# Substitutions in a minibinder against a CerR family protein

## The target and its site

The target was a CerR family C-terminal domain-containing protein from Cohaesibacter, and the sequence used may represent one domain of it. The site was largely helical, with nonpolar side chains lying among arginines, glutamates and adjoining loops. The binder had 69 residues and three helices.

Target sequence: MAQSRADTTKENLIRAAFFLFAERGFEATSTREIAQRAKTNIASINYHFGGKAGLRLACAETIVARLDRLRGHPEAISLPPSLDAPQTRFEASMLRQAIIVLSIEEADTIMRFMIREAHAKGAVFEHIYAHFFNPTFLLFYQLFLEATGREDDDADREELKVAIFSLISILAYFRIGEPVILKHQNWPAYGPEQTGIILRVMQGNIRSIIDNYRRKT

Starting binder sequence: GIIEKIKQATKDFDNATDSDSRAIAMFTLLIVQAKYDLERKDDEWEKEFLQTLIKILEKVLPIAIKEKA

The two are predicted to dock like this:
């Protein structure tokens, strides 16, 4: 369907601002630079977003919505219930997240934007936390409790959360540290061969953490 | 159908006794799950992403099968 001119202008502004905010930070980026990169009138930023700050929030909202749609939801995970082992559900969900991180074309820019917002500790970070970081963590935490037979109780809670974070952190570094990994491994890119190796190692790590925390009966 | 492929891949994963067989079963499961999701998406960006994901995994899977042999 044909997109309206206003929708195209908004998308161009968000894309341009997202790139510049990720590269240079919010304060160092001018509305003039954003409008020039988006090939649009500088007045469009104020008209559509109420200024640079509103555009910053729109960038975060757009990215979070896209990542949420790709992640899926526990109720939306497609495995038939009669075929689910809780361990299989956790492993499949974590590995699907791994593929998403490795496959998203703009993942480096997304991670740099999110890191800057986390350090800024403002309203945009709070939006990203409430709508992406926290829900994603809670999804994997619940699946992990099911996979291990553990309960959400205070005695174990802090360590179990850190265990999930260790898996998330390793996954994040494959994208953040991609140039280091490619150079160290003498890999040209994350092609199918390299992706297969990463996924196999991740599967082993996920299984080891499940085994380490599995409730003894 | 696709549901039957999901059932078979899950069964193969649960029954796998070595790392190569387990990886093959998991990659198969991820492929068929992504194909199942693709049939339910109508947003072009999501569809293109899922198609790319499937394409990558379909290149990964034969390599894993060859390494087992």
């Amino acid at each position: 369907m044909a997109q309206s001119r206003a929708d195209t202008t908004k998308e161009n502004l968000i894309r341009a601002a997202f790139f510049l905010f990720a590269e240079r930070g919010f304060e160092a980026t001018s509305t003039r630079e954003i409008a020039q990169r988006a090939k649009t009138n500088i007045a469009s930023i104020n008209y559509h977003f109420g200024g640079k700050a509103g555009l910053r929030l729109a960038c975060a909202e757009t990215i979070v919505a896209r990542l949420d749609r790709l992640r899926g939801h526990p109720e939306a995970i497609s495995l038939p219930p009669s075929l689910d082992a809780p361990q299989t559900r956790f492993e499949a969900s974590m590995l699907r997240q791994a593929i998403i991180v490795l496959s998203i074309e703009e993942a480096d820019t997304i991670m740099r934007f999110m890191i800057r917002e986390a350090h800024a500790k403002g309203a945009v970070f709070e939006h990203i936390y409430a709508h992406f970081f926290n829900p994603t963590f809670l999804l994997f935490y619940q699946l992990f409790l099911e996979a291990t037979g553990r309960e959400d109780d205070d005695a174990d809670r802090e360590e179990l959360k850190v265990a999930i974070f260790s898996l998330i952190s390793i996954l994040a570094y494959f994208r953040i540290g991609e140039p280091v990994i490619l150079k160290h491994q003498n890999w040209p890119a994350y092609g199918p061969e390299q992706t297969g190796i990463i996924l196999r190692v991740m599967q082993g790590n996920i299984r080891s953490i499940i085994d380490n925390y599995r409730r003894k009966t | 159908g696709i549901i039957e492929k999901i059932k078979q891949a899950t069964k193969d994963f649960d029954n796998a006794t070595d790392s190569d067989s387990r990886a093959i079963a998991m990659f198969t499961l991820l492929i068929v799950q992504a194909k199942y999701d693709l049939e339910r998406k109508d947003d072009e960006w999501e569809k293109e992403f899922l198609q790319t994901l499937i394409k990558i995994l379909e290149k990964v899977l034969p390599i894993a099968i060859k390494e087992k042999a």

All structures were predicted and all outcomes computed from their interfaces, so nothing here was measured. Each trial altered the reference, meaning the best binder up to that point, and was compared with it.

## Contacts from helices 1 and 3

The first trial put histidine in place of Phe13, and the design ranked far higher, becoming the reference. On helix 1, phenylalanine had rested against target Thr88 and Glu91. Histidine hydrogen-bonded to both and to target Gln203, suggesting that this polar patch suited a ring able to donate and accept hydrogen bonds.

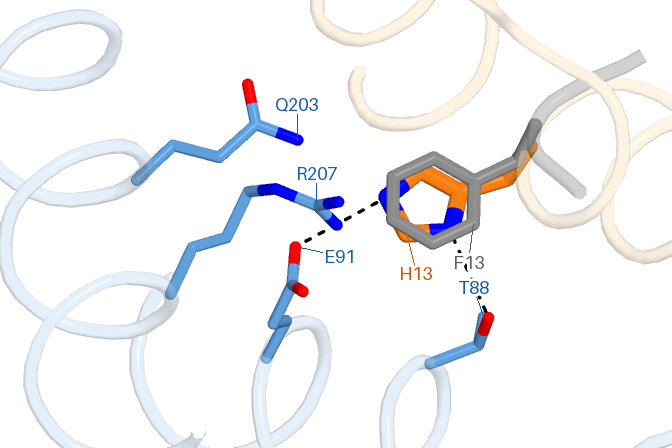
Histidine (orange) in place of Phe13 (gray), with target Thr88, Glu91, Gln203 and Arg207 in blue. The close-ups each come from a single predicted structure, whose polar contacts are dashed; the discussion ignores those that don't recur across predictions.

Lysine in place of Ile56 ranked higher and was carried forward. Like isoleucine, it touched target Ser103 from helix 3, but it also reached target Thr195 and hydrogen-bonded to the backbone of target Tyr190. Its length and terminal amine probably explained the gain.

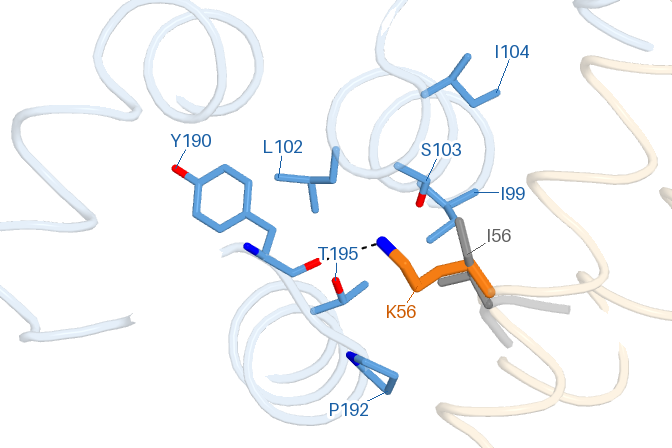
Lysine in place of Ile56, near target Ser103, Tyr190 and Thr195.

## Along helices 2 and 3

With tyrosine in place of Arg22, the design ranked far lower and was set aside. Tyrosine removed a like-charge pairing with target Arg207 and hydrogen-bonded to both that residue and target Gln87. Elsewhere, however, binder His13 lost its bond to target Gln203, and binder Lys56 lost target Tyr190 and Thr195. These losses may have outweighed the local gains.

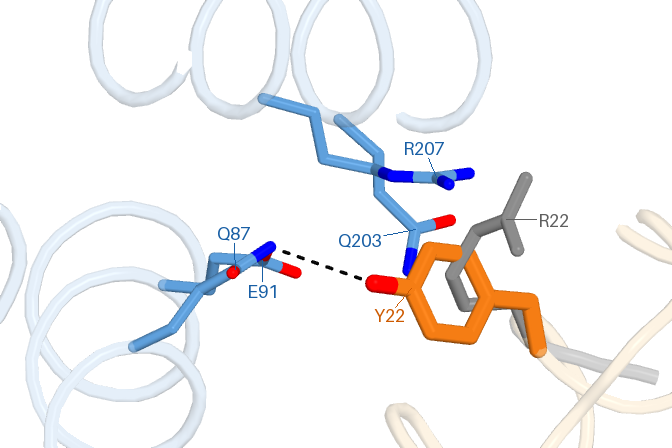
Tyrosine in place of Arg22, beside target Gln87 and Arg207.

Glutamine in place of Trp45 ranked about level, leaving the reference unchanged. Tryptophan had lain against target Arg66, Leu70, Glu106 and Ile110, with a hydrogen bond to the glutamate, whereas glutamine made no consistent contact. New contacts from binder Phe49 and Lys56 to target Ser103 may have compensated.

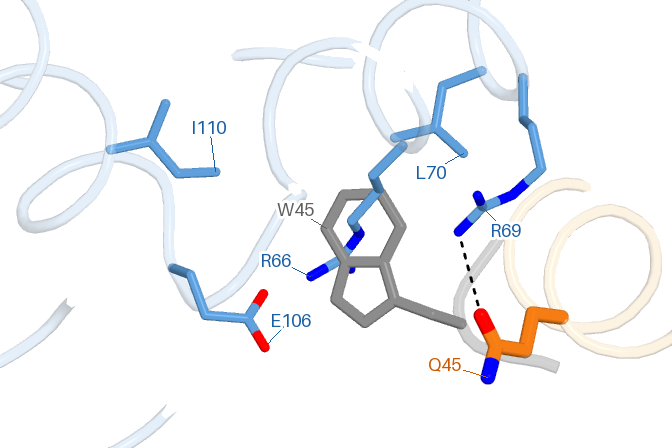
Glutamine in place of Trp45, with target Arg66, Leu70, Glu106 and Ile110.

The next trial, tryptophan in place of Phe27, scarcely moved the ranking and was not kept. Both rings met target Leu199, and the larger one extended to target Arg200 without evident benefit.

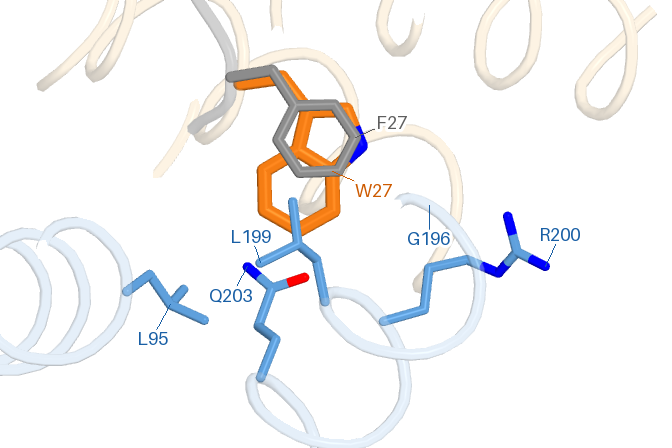
Tryptophan in place of Phe27, near target Leu199 and Arg200.

Aspartate in place of Glu46 ranked about the same, so glutamate stayed. The shorter side chain lost touch with target Leu70 but preserved the salt bridge to target Arg69, which was plausibly the more important interaction.

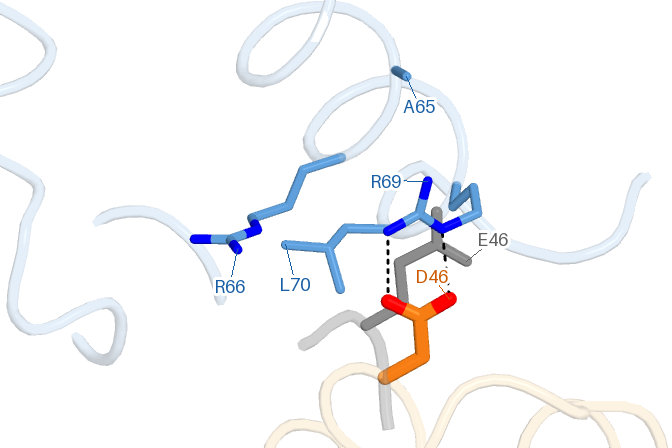
Aspartate in place of Glu46, beside target Arg69 and Leu70.

Alanine in place of Ser19 made no appreciable difference and was not adopted. Either residue only grazed target Arg200, consistent with a peripheral position.

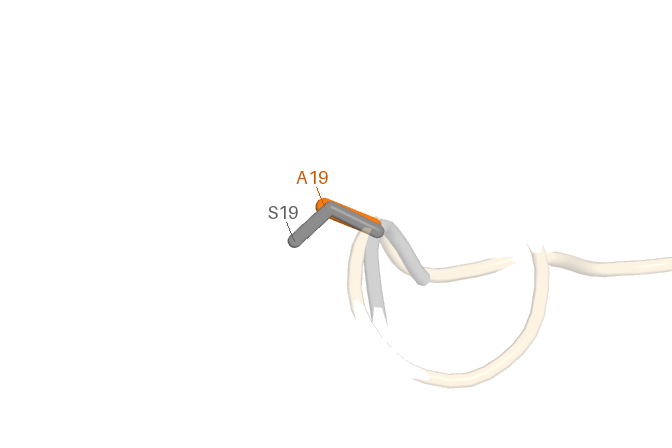
Alanine in place of Ser19, with no target residue near enough to show.

With isoleucine in place of Trp45, the design ranked alongside the reference, which was retained. The broad contact of the ring shrank to a glancing one with target Arg66. No new contacts appeared elsewhere, implying that tryptophan contributed less than its footprint suggested.

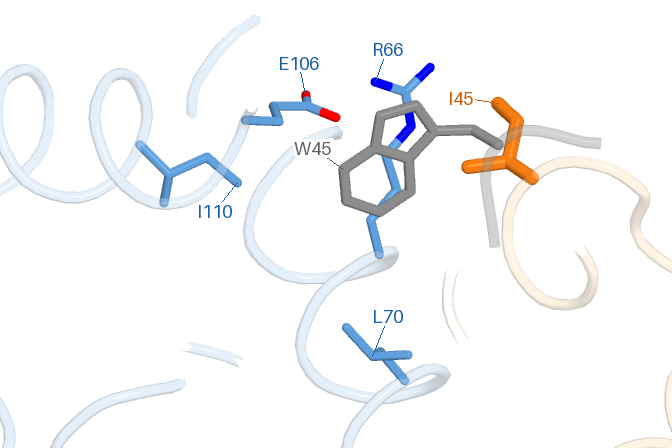
Isoleucine in place of Trp45, near target Arg66, Leu70 and Glu106.

A paired trial put isoleucine in place of Thr52 and methionine in place of Ile63; the ranking held steady, and neither was kept. Binder position 52 exchanged packing against target Ile104 for a marginal contact with target Ser103. Methionine covered target Pro192 and Glu193, as isoleucine had.

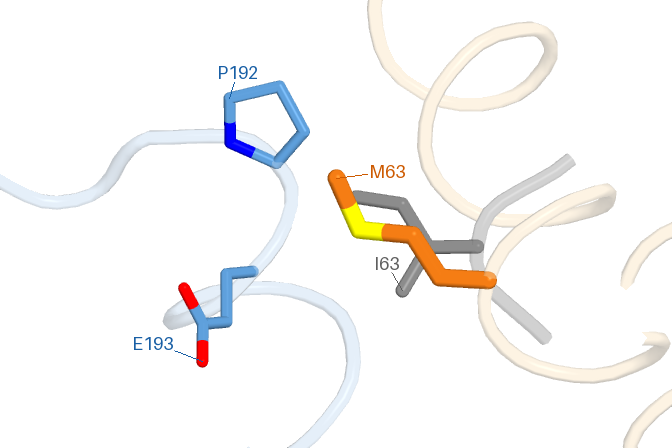
Methionine in place of Ile63, beside target Pro192 and Glu193.

Tyrosine in place of Trp45 ranked about equally and was not taken forward. Of the tryptophan's partners, only target Leu70 remained. Polar, branched and aromatic replacements had thus all been tolerated here.

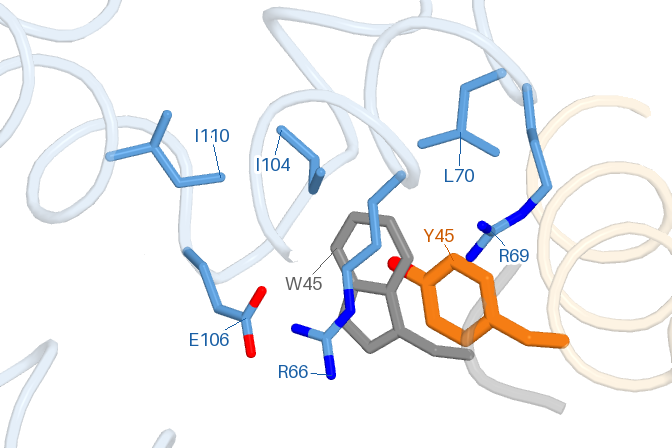
Tyrosine in place of Trp45, with target Arg66, Leu70 and Glu106.

## Around target residues 91 to 104

Lysine in place of Met26 ranked far lower, and methionine was retained. It had nestled against target Glu91, Ala92 and Leu95, but the variant could not be placed reliably on the target, so its contacts were unknown. One possible cause was the cost of burying a charge beside alanine and leucine, even with a glutamate nearby.

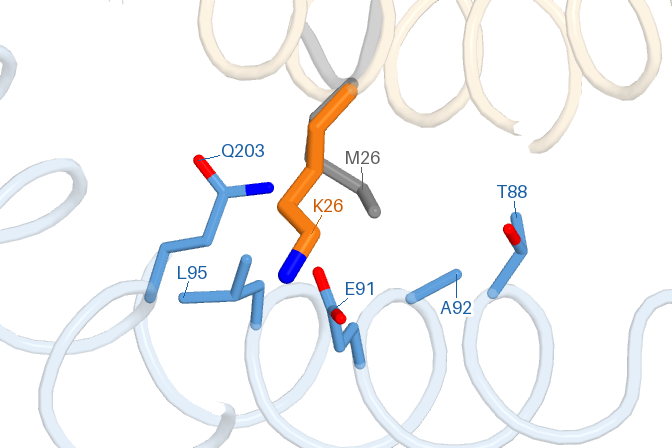
Lysine in place of Met26, overlaid on the earlier design's pose, with target Glu91, Ala92 and Leu95.

Together, isoleucine in place of Leu53 and lysine in place of Glu67 ranked higher and gave a new reference. Isoleucine kept the contacts with target Ile99 and Ile100 and added target Ile104, perhaps fitting this nonpolar patch more fully. Lysine lay against target Arg200, which glutamate had only brushed, although this brought like charges together. Neither substitution was tested alone, so the gain could be assigned only to the pair.

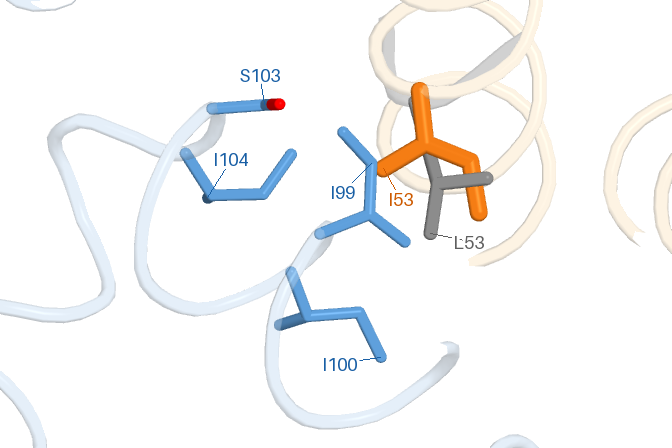
Isoleucine in place of Leu53, among target Ile99, Ile100 and Ile104.

Histidine in place of Asp37 sent the design far lower in the ranking and was rejected. Aspartate had formed a salt bridge with target Arg96, while histidine made only faint contact with target Ala76. A mostly neutral ring probably could not replace that charge pairing.

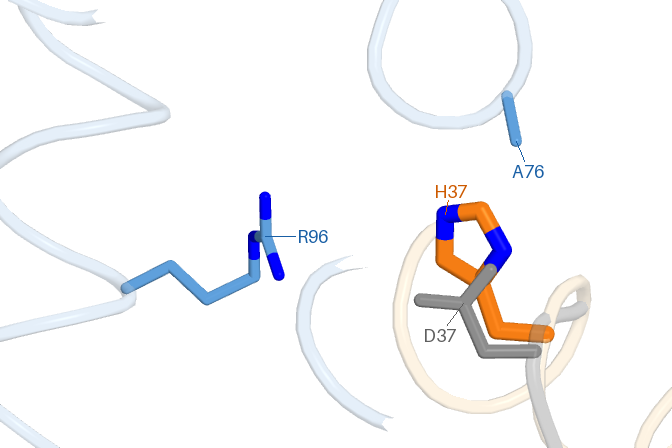
Histidine in place of Asp37, with target Ala76 and Arg96.

## Near target Thr88 and Arg69

Glutamate in place of Asp14, combined with serine in place of Phe49, ranked higher, and both entered the reference. Aspartate had hardly reached target Ala85 and Thr88; the longer glutamate packed against the former and hydrogen-bonded to the latter. Serine kept contact with target Leu70 but gave up target Ile100 and Ile104. The added reach, the removal of a bulky ring, or both may have helped.

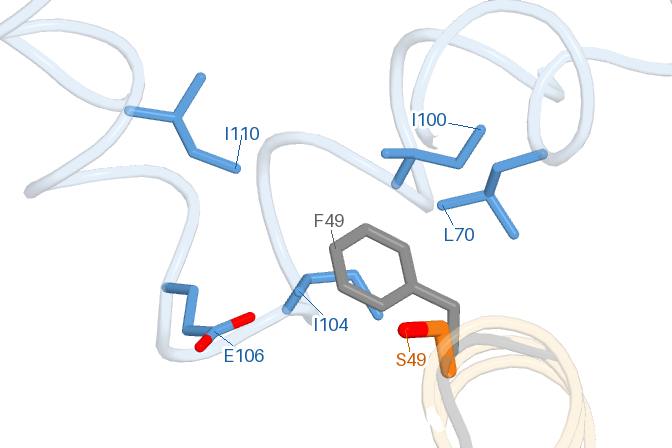
Serine in place of Phe49, near target Leu70, Ile100 and Ile104.

Asparagine in place of Glu14 left the ranking essentially unchanged, and glutamate remained. Contact with target Ala85 survived, but the hydrogen bond to target Thr88 did not, which argued against that bond alone explaining the preceding gain.

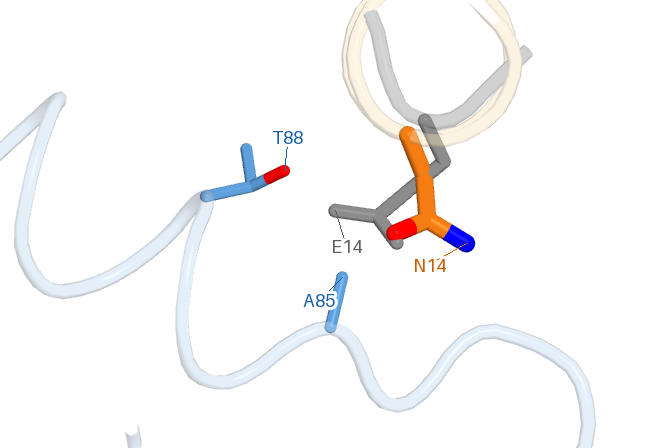
Asparagine in place of Glu14, beside target Ala85 and Thr88.

With glutamine in place of Glu46 and isoleucine in place of Leu57, the design ranked lower and was discarded. Glutamine still touched target Arg69 but lost the salt bridge, while binder position 57 stayed against target Ile99. Loss of charge would fit the earlier tolerance of aspartate, although an effect of the isoleucine could not be excluded.

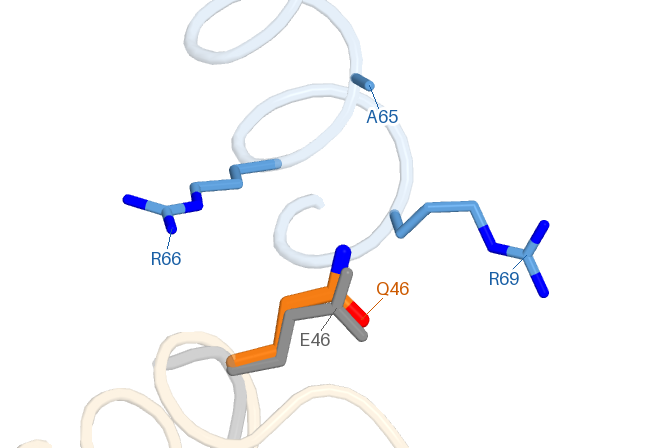
Glutamine in place of Glu46, with target Ala65, Arg66 and Arg69.

## The interface as a whole

The best design ranked far higher than the start. It carried histidine in place of Phe13, glutamate in place of Asp14, serine in place of Phe49, isoleucine in place of Leu53, and lysine in place of both Ile56 and Glu67. Its interface was predicted with confidence, though actual binding remained untested.

Final binder sequence: GIIEKIKQATKDHENATDSDSRAIAMFTLLIVQAKYDLERKDDEWEKESLQTIIKKLEKVLPIAIKKKA

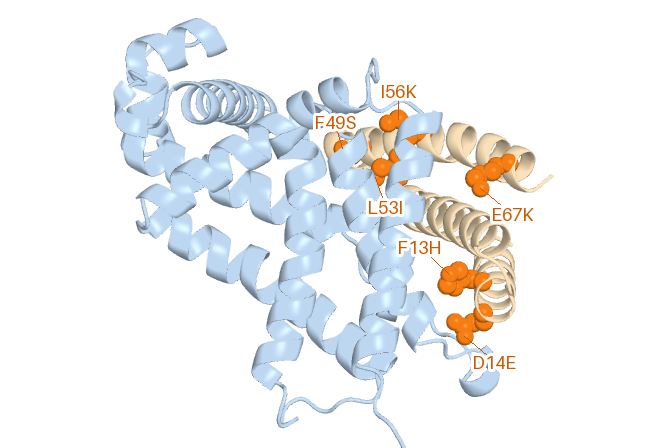
The final complex, with the target pale blue, the binder pale orange and side chains that differ from the start as orange spheres.

The predictions favored nonpolar packing flanked by well-matched polar groups. On the binder, this meant methionine at position 26 against target Ala92 and Leu95, and aliphatic residues at 53 and 57 against the isoleucine patch around target Ile99. The preferred polar groups were a hydrogen-bonding ring at 13 for target Thr88, Glu91 and Gln203, a long donor at 56 for the backbone of target Tyr190, and acids at 37 and probably 46 for target Arg96 and Arg69, respectively. Binder Ile53 with Lys67, and Glu14 with Ser49, were favored as pairs, while positions 19, 27, 45, 52 and 63 tolerated the replacements tried.

The predictions weighed against lysine at binder position 26, the removal of either salt bridge, and tyrosine at 22, where new local hydrogen bonds came with losses elsewhere in the interface.